# A nanobody against a Rhodohalobacter histidine phosphatase family protein

## The starting interface

The starting design is a nanobody (VHH) of 121 residues, modelled against a histidine phosphatase family protein from Rhodohalobacter sp. The target sequence may represent a single domain.

Target: MKKKILIMRHAKSSWSDEKLRDFDRPLNSRGEKDAPKMGRYLKEMGIIPDQIFSSPAERAKLTTLAVAKELGMDSVAIRWDEELYFGNPMAYLNAIRSADQDSSVVMTVGHNPMSAEIMSALSLQSFTHQVPTAALACFEADVENWKDIKQSGCKLLWIVSPKDI

Starting binder: QVQLVESGGGLVQAGGSLRLSCAASGFSIRYNVMWWYRQAPGKEREWVAAISNNGALTWYADSVKGRFTISRDNAKNTVYLQMNSLKPEDTAVYYCNVALFTGGGNSVDYWGQGTQVTVSA

Backbone model:
């Protein structure tokens, strides 16, 4: 059975409170609209992640919670992974490779540039474009085990941003 | 029922051009990346070009970059491959492809029957 990998960059964040640490920056009003919009898109497509690996930074957390709410997901399906905030694109690949073997659809919610870098690393194609906030890409991998996900081995099925839906 | 029908193949001399078309029916292409693949005799099928849902992003295999241009017309439910500066190495059956979700996290790959492109020296 082919596996599906959803890569999402967090929705648009706020810069209005200069006192906040970067980690604590929340979504702005646009991001608050866009995050649930992307969740509704997944619901309409009939695509519900079995697991979400998310950065715990506030803007990614709020994005993840909004998406999960729209999909009716149990919170146990969400794994908060600090390496998706502090690490590099290998942290995203490692999270994906750690998915439960009975999962068919996994999702990461994270930050640029790592979101763009993991898309490029997974893809048969070369990614050279910017990845806007709340962009969501779906990749397909033809492997038996999540640990076998390889760079340049995944087919991009679709990529959308809030403006595209 | 989902169908992809390629057309526009043929015999052409090296340095020439062809334009392939892929007419889709049974689904709307506007929601998916659309792909062109090719398969030369004795080789495995390989991707050639891809285009994003809205056409804003395009990708090309290194062997065709700069010579081939993928495009789409979502209103006509059709994808195109403009092939310029053709080489004998481009000789292959060319396939249009999409993978569509069928529910429950599952997807199905759909392929056209292909169109033959033959490039003579």
């Amino acid at each position: 059975m082919k596996k599906k990998i959803l890569i999402m960059r967090h929705a648009k964040s706020s810069w209005s409170d200069e006192k906040l640490r970067d980690f604590d920056r929340p979504l702005n009003s646009r991001g608050e609209k866009d995050a649930p919009k992307m969740g509704r898109y997944l619901k309409e497509m009939g695509i519900i992640p079995d697991q979400i690996f998310s950065s715990p930074a506030e803007r990614a957390k709020l994005t993840t919670l909004a998406v999960a709410k729209e999909l009716g997901m149990d919170s146990v399906a969400i794994r908060w992974d600090e390496e998706l905030y502090f690490g590099n694109p290998m942290a995203y690949l490692n999270a994906i490779r750690s998915a439960d073997q009975d999962s068919s659809v996994v999702m990461t919610v994270g930050h640029n540039p790592m979101s763009a870098e993991i898309m490029s690393a997974l893809s048969l194609q070369s990614f050279t474009h910017q990845v806007p906030t709340a962009a969501l890409a779906c990749f397909e991998a033809d492997v038996e085990n999540w640990k076998d996900i390889k760079q340049s081995g995944c087919k991009l099925l679709w990529i959308v941003s809030p403006k595209d839906i | 029922q989902v169908q992809l029908v390629e057309s526009g193949g043929g015999l052409v001399q090296a340095g020439g051009s062809l334009r392939l078309s892929c007419a889709a029916s049974g689904f709307s292409i506007r929601y998916n990346v659309m792909w062109w693949y090719r398969q030369a005799p004795g080789k495995e099928r390989e991707w050639v070009a891809a285009i994003s849902n809205n056409g804003a992003l395009t990708w090309y295999a290194d062997s065709v970059k700069g010579r081939f241009t993928i495009s789409r017309d979502n209103a006509k439910n059709t994808v195109y491959l403009q092939m310029n500066s053709l080489k004998p190495e481009d000789t292959a059956v060319y396939y249009c492809n999409v993978a569509l979700f069928t529910g429950g996290g599952n997807s199905v790959d759909y392929w056209g029957q292909g169109t033959q492109v033959t490039v003579s020296a």

Residues are numbered sequentially along each chain, without an antibody numbering scheme. All structures, and every gain, loss or lack of change in binding, are computed rather than measured.

The binder sits against the target strand running from K155 to V160. In CDR1, binder V33 rests on target L156, L157 and W158 and forms a backbone hydrogen bond with L157. Binder W35, W47 and W59 meet the target loop around Q125, while N53 and N54 of CDR2 reach target I159 and D164. In CDR3, binder F101 lies against target K4, I47, C138 and L157, S107 hydrogen-bonds to target K4 and E140, and D109 forms salt bridges with target K2 and K155.

Each variant is compared with the parent sequence, meaning the best design up to that point.

## The target's chain ends and neighbouring loops

The first mutation is G105→W in CDR3, where the glycine only grazes target K4 and V105. For binding to the target, it is predicted to be detrimental. The tryptophan lies against target S104 and V105, and its backbone hydrogen-bonds to K4. These added contacts do not explain the loss, though a bulky ring may restrict the shapes open to the loop. Glycine is retained.

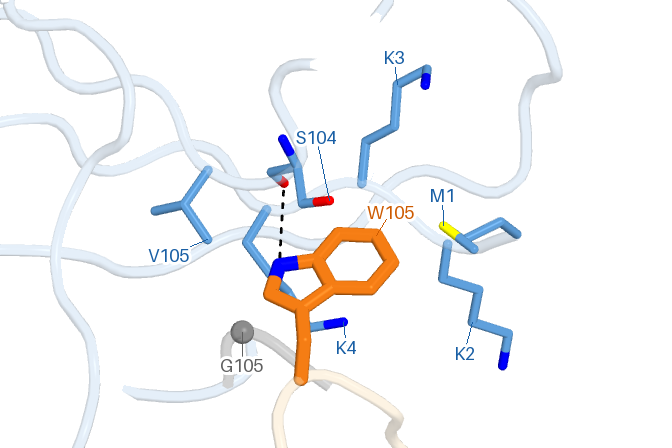
G105→W near target K4, S104 and V105, with the old side chain in gray, the new one in orange and target residues in blue. Throughout, dashed lines are the polar contacts of just the one model drawn; only those that persist from model to model count as bonds in the text.

The next variant combines N54→G and A56→T in CDR2. Binder N54 hydrogen-bonds to target D164, while A56 makes no lasting contact. Within the binder, the paired change increases predicted affinity for the target. The pose shifts, G54 reaches D164 through its backbone, and T56 hydrogen-bonds to target S161 and D164 while touching K163. Binder W35 gains target F127 but loses K155. A hydroxyl suits this polar patch, and glycine may ease the approach, but their contributions cannot be separated. Both enter the parent sequence.

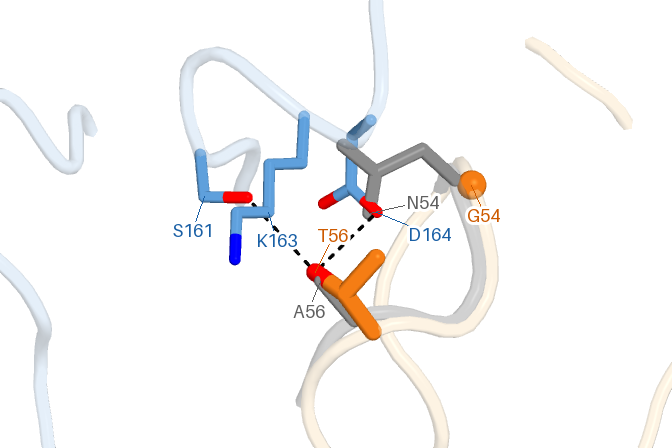
N54→G and A56→T near target S161, K163 and D164, with the old binder laid onto the new pose.

In CDR3, N106→D replaces an asparagine resting against target K2. If this mutation is made, binding is predicted to be better. The aspartate keeps that contact and adds a hydrogen bond to the K2 backbone. A negative charge plausibly suits the target's lysine-rich N-terminus enough to offset the nearby like charge of target E140. D106 is carried forward.

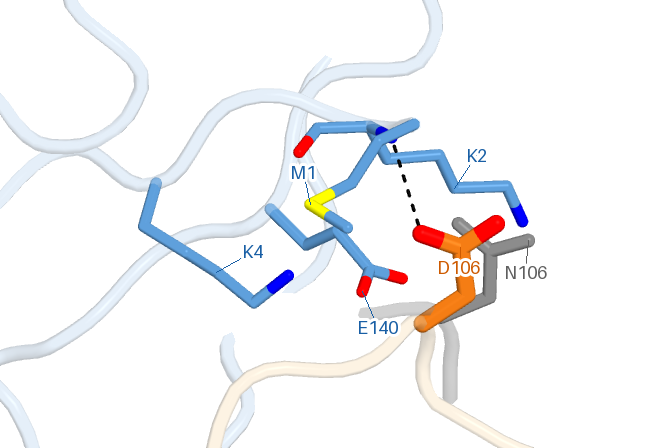
N106→D beside target M1, K2, K4 and E140.

L57→W in CDR2 is paired with G104→R in CDR3. The leucine contacts target P132 and I159, and the glycine merely brushes target M1. Under these mutations, predicted binding is better. W57 keeps the leucine's partners, extends to target H129 and V160, and hydrogen-bonds to the Q130 backbone. R104 forms a salt bridge with target D50, hydrogen-bonds to the I48 backbone, touches target V105 and binds K4 through its own backbone. The broad indole and the long cationic side chain each seem suited to their sites, although neither is tested alone. Both join the parent sequence.

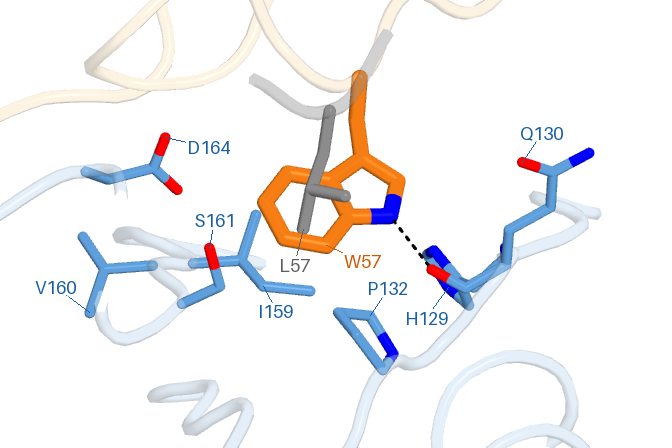
L57→W among target H129, Q130, P132, I159 and V160.

W59→L in CDR2 is combined with D106→Q. Binder W59 covers target F127, H129 and L156, while D106 contacts target M1 and K2. Adding these mutations should make binding far weaker. The variant cannot be placed reliably on the target, so its contacts are unknown. Losing aromatic surface, losing the negative charge, or both could be responsible, and the parent sequence is kept.

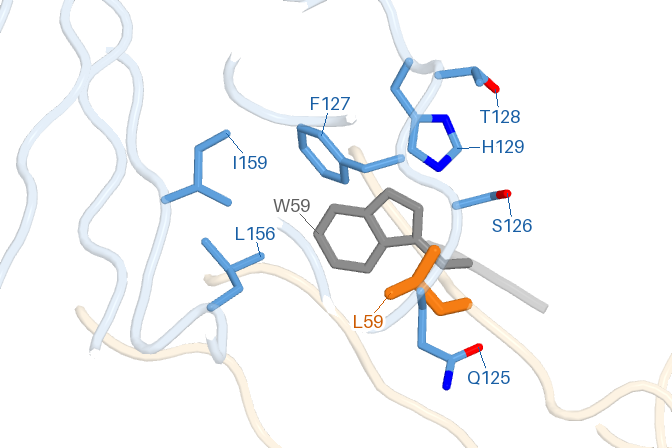
W59→L near target F127, H129 and L156.

G105→E alters a residue whose backbone now hydrogen-bonds to target K4. For binding to the target, the mutation is predicted to be roughly neutral. The backbone bond persists, and the glutamate side chain adds no contact. Glycine thus appears dispensable here, although tryptophan fares worse in the starting design. G105 stays.

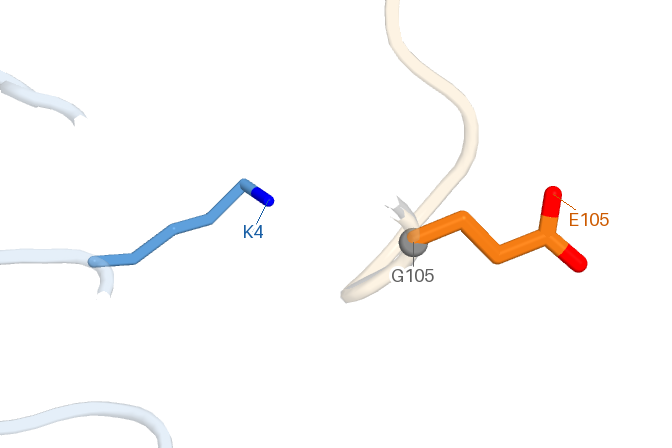
G105→E beside target K4.

## The central strand and its margins

S52→D changes a CDR2 serine that lightly touches target I159. Within the binder, this change greatly decreases predicted affinity. The aspartate presses against I159, while binder T56 loses its hydrogen bond to target D164 and W57 loses target V160. A carboxylate is costly to strip of water, and a hydrocarbon neighbour offers little in return, which probably accounts for the loss. Serine is retained.

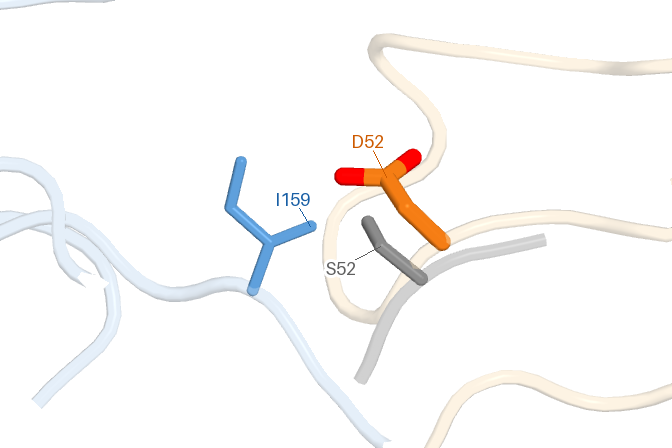
S52→D beside target I159.

In CDR1, N32→Q lengthens a residue in marginal contact with target L157. If it is made, binding is predicted to be comparable. Glutamine touches L157 just as lightly, suggesting that neither amide contributes much. The parent sequence is unchanged.

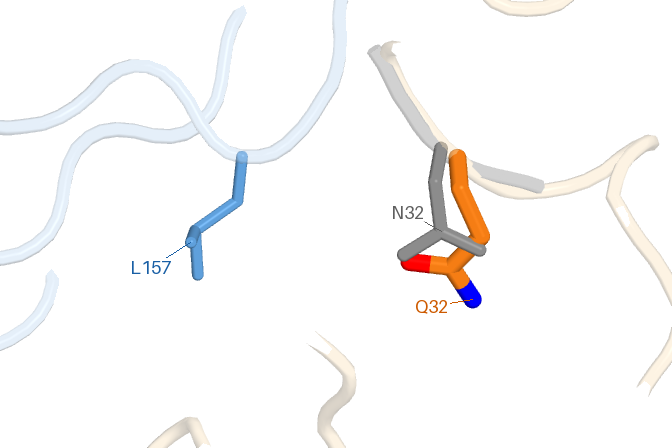
N32→Q beside target L157.

G103→L and D109→L are introduced together in CDR3. The glycine skims target K4, M45, G46 and I47, and the aspartate forms a salt bridge with target K155. Under this pair, predicted binding is far worse, and no dependable binding geometry emerges. Leucine cannot replace the salt bridge and may crowd position 103, but the effects are not separable. Neither mutation is kept.

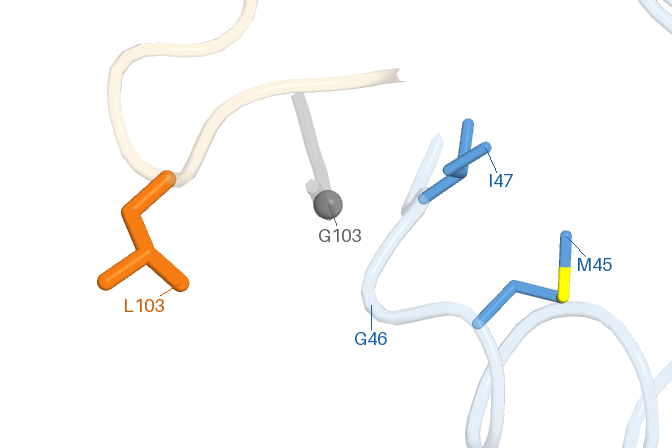
G103→L near target M45, G46 and I47, with the variant laid onto the earlier design's pose.

S107→T adds a methyl group to a CDR3 residue that hydrogen-bonds to target E140 through both backbone and side chain. Adding it should make binding much weaker. Threonine preserves these bonds and also lies against target E140 and L157, but binder R104 loses its bonds to target K4, I48 and D50. The branched side chain probably displaces the loop, so a conservative substitution becomes costly several residues away. Serine stays.

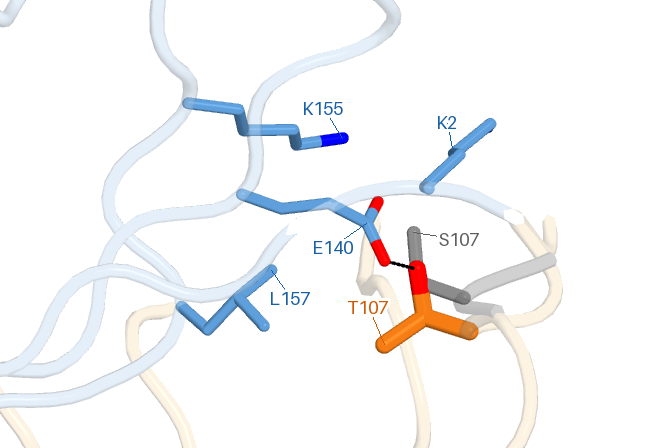
S107→T near target E140, K155 and L157.

## The surfaces facing CDR3 and CDR2

G103→H is paired with R104→K. Binder G103 lies lightly along target M45 to I47, and R104 engages target K4, I48, D50 and V105. For binding to the target, the pair is predicted to be highly detrimental. Histidine rests on target G46, while lysine only grazes target M1. Keeping the positive charge does not preserve the salt bridge here, perhaps because lysine lacks arginine's branched hydrogen-bonding group or because histidine redirects the loop. The variant is set aside.

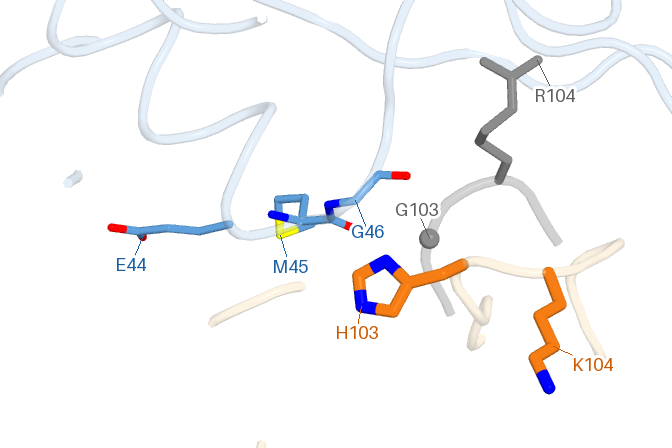
G103→H and R104→K near target E44, M45 and G46, with the old binder laid onto the new pose.

A50→Y enlarges a CDR2 residue that has no persistent target contact. Within the binder, this change decreases predicted affinity. Tyrosine reaches target Q125 and hydrogen-bonds to the S126 backbone, while binder R104 loses its backbone bond to target K4. The ring may nudge the binder out of position, though the contacts do not establish a cause. Alanine remains.

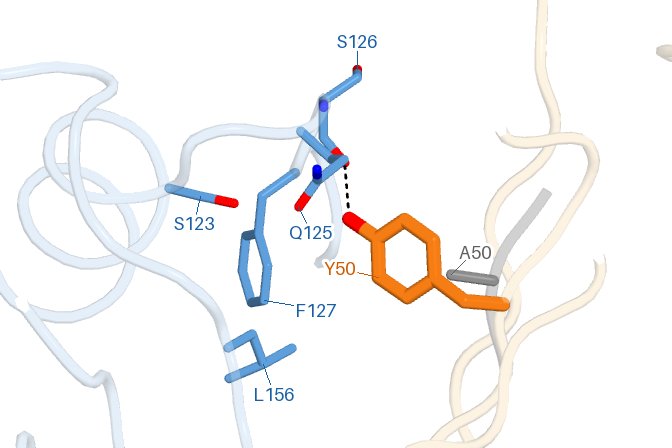
A50→Y near target Q125, S126 and F127.

D106→I replaces the aspartate that contacts target M1 and hydrogen-bonds to the K2 backbone. If this mutation is made, binding is likely to be far poorer. Isoleucine finds no stable partner, binder R104 loses its bonds to target K4 and I48, and F101 loses target W158. Since aspartate also outperforms asparagine, a short acidic side chain appears to help secure this loop. D106 is retained.

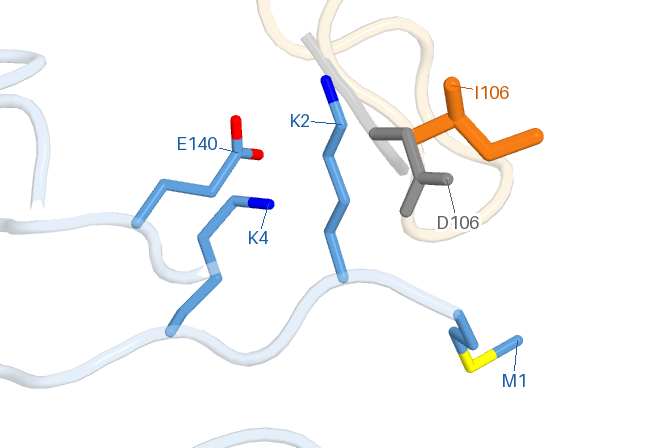
D106→I near target M1, K2, K4 and E140.

W59→L is next combined with R104→M, altering the tryptophan on target F127, H129 and L156 and the arginine paired with target D50. Under these mutations, modelled binding is far worse. Leucine only brushes target Q125 and S126, and methionine holds no contact. Binder F101 also loses target M45 and W158. Both mutated sites give up interactions, so the cost cannot be assigned to either, and both parent residues stay.

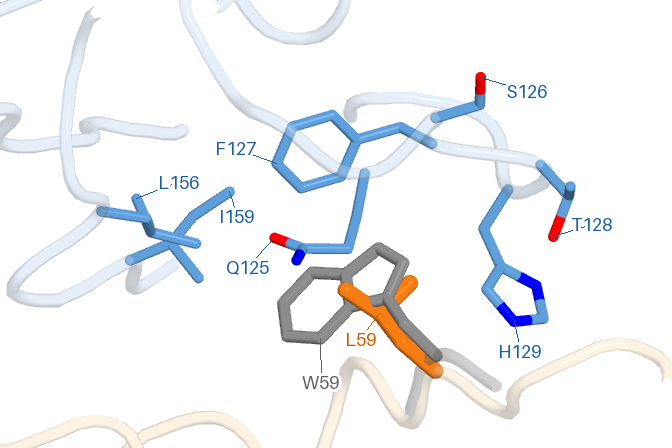
W59→L near target Q125, S126, F127, H129 and L156.

G103→N changes only the glycine that skims target K4 and M45 to I47. Adding it should make binding far weaker. Asparagine makes no lasting contact, binder F101 loses target M45 and W158, and R104 loses its backbone bond to target K4. Together with the leucine and histidine variants, this suggests that the loop needs glycine's small size or backbone freedom. G103 is kept.

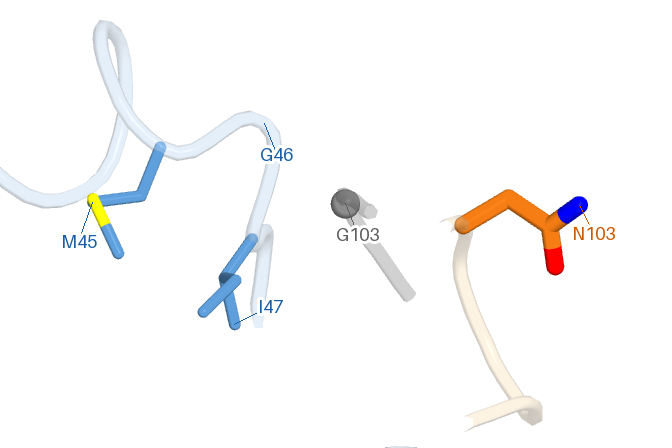
G103→N near target M45, G46 and I47.

R104→G and D106→G remove the side chains that reach target D50 and I48 on one side and M1 and K2 on the other. For binding to the target, the combination is predicted to be strongly detrimental. Binder G104 has no stable contact, G106 only grazes target K2 and E140, and G105 loses its bond to target K4. The loop probably loses anchoring while becoming more flexible. Neither mutation is carried forward.

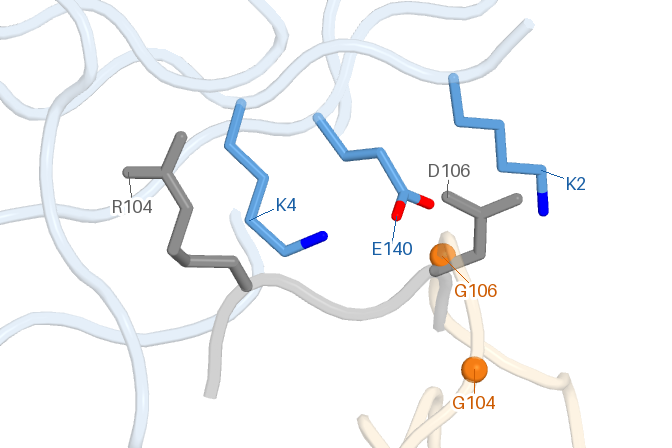
R104→G and D106→G near target K2, K4 and E140, with the old binder laid onto the new pose.

V33→R replaces the CDR1 valine that sits on target L156, L157 and W158 and pairs with the L157 backbone. Within the binder, this change sharply decreases predicted affinity. No reliable complex is obtained. A long, charged side chain probably cannot fit this close, largely nonpolar contact, and valine stays.

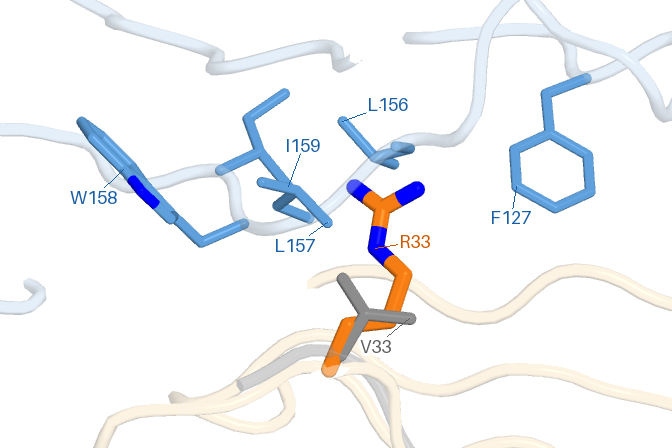
V33→R near target L156, L157 and W158, with the variant laid onto the earlier design's pose.

## What the target favors

The best design carries N54→G, A56→T, L57→W, G104→R and N106→D. Its interface is modelled with confidence, and it is predicted to bind far better than the starting design.

Final binder: QVQLVESGGGLVQAGGSLRLSCAASGFSIRYNVMWWYRQAPGKEREWVAAISNGGTWTWYADSVKGRFTISRDNAKNTVYLQMNSLKPEDTAVYYCNVALFTGRGDSVDYWGQGTQVTVSA

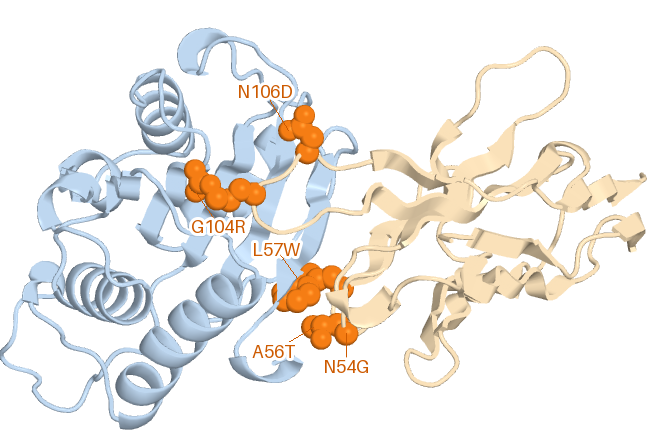
The whole final complex, with the target in pale blue, the binder in pale orange and side chains that differ from the start as orange spheres.

The predictions favor a nonpolar centre, with compact binder V33 on the target's L156 to W158 strand and aromatic F101 against target M45, L157 and W158. Binder W35, W47, W57 and W59 cover the target surface from Q125 to P132, and T56, introduced with G54, offers a hydroxyl to target D164. The support for W57, W59 and T56 comes from paired mutations, while W35, W47 and F101 are untested.

In CDR3, the predictions favor precisely placed polar groups: arginine at 104 for target D50 and I48, aspartate at 106 for K2, serine at 107 for E140, and aspartate at 109 for K155. Positions 106 and 107 are tested singly, whereas 104 and 109 change only alongside other residues. Binder positions 32 and 105 tolerate glutamine and glutamate without predicted gain.

The models argue against arginine at binder position 33, aspartate at 52, large rings at 50 or 105, replacement of G103, and branched side chains at 106 or 107. They favor preserving the fit of CDR3 as a whole, since a new local contact often comes with the loss of others along that loop.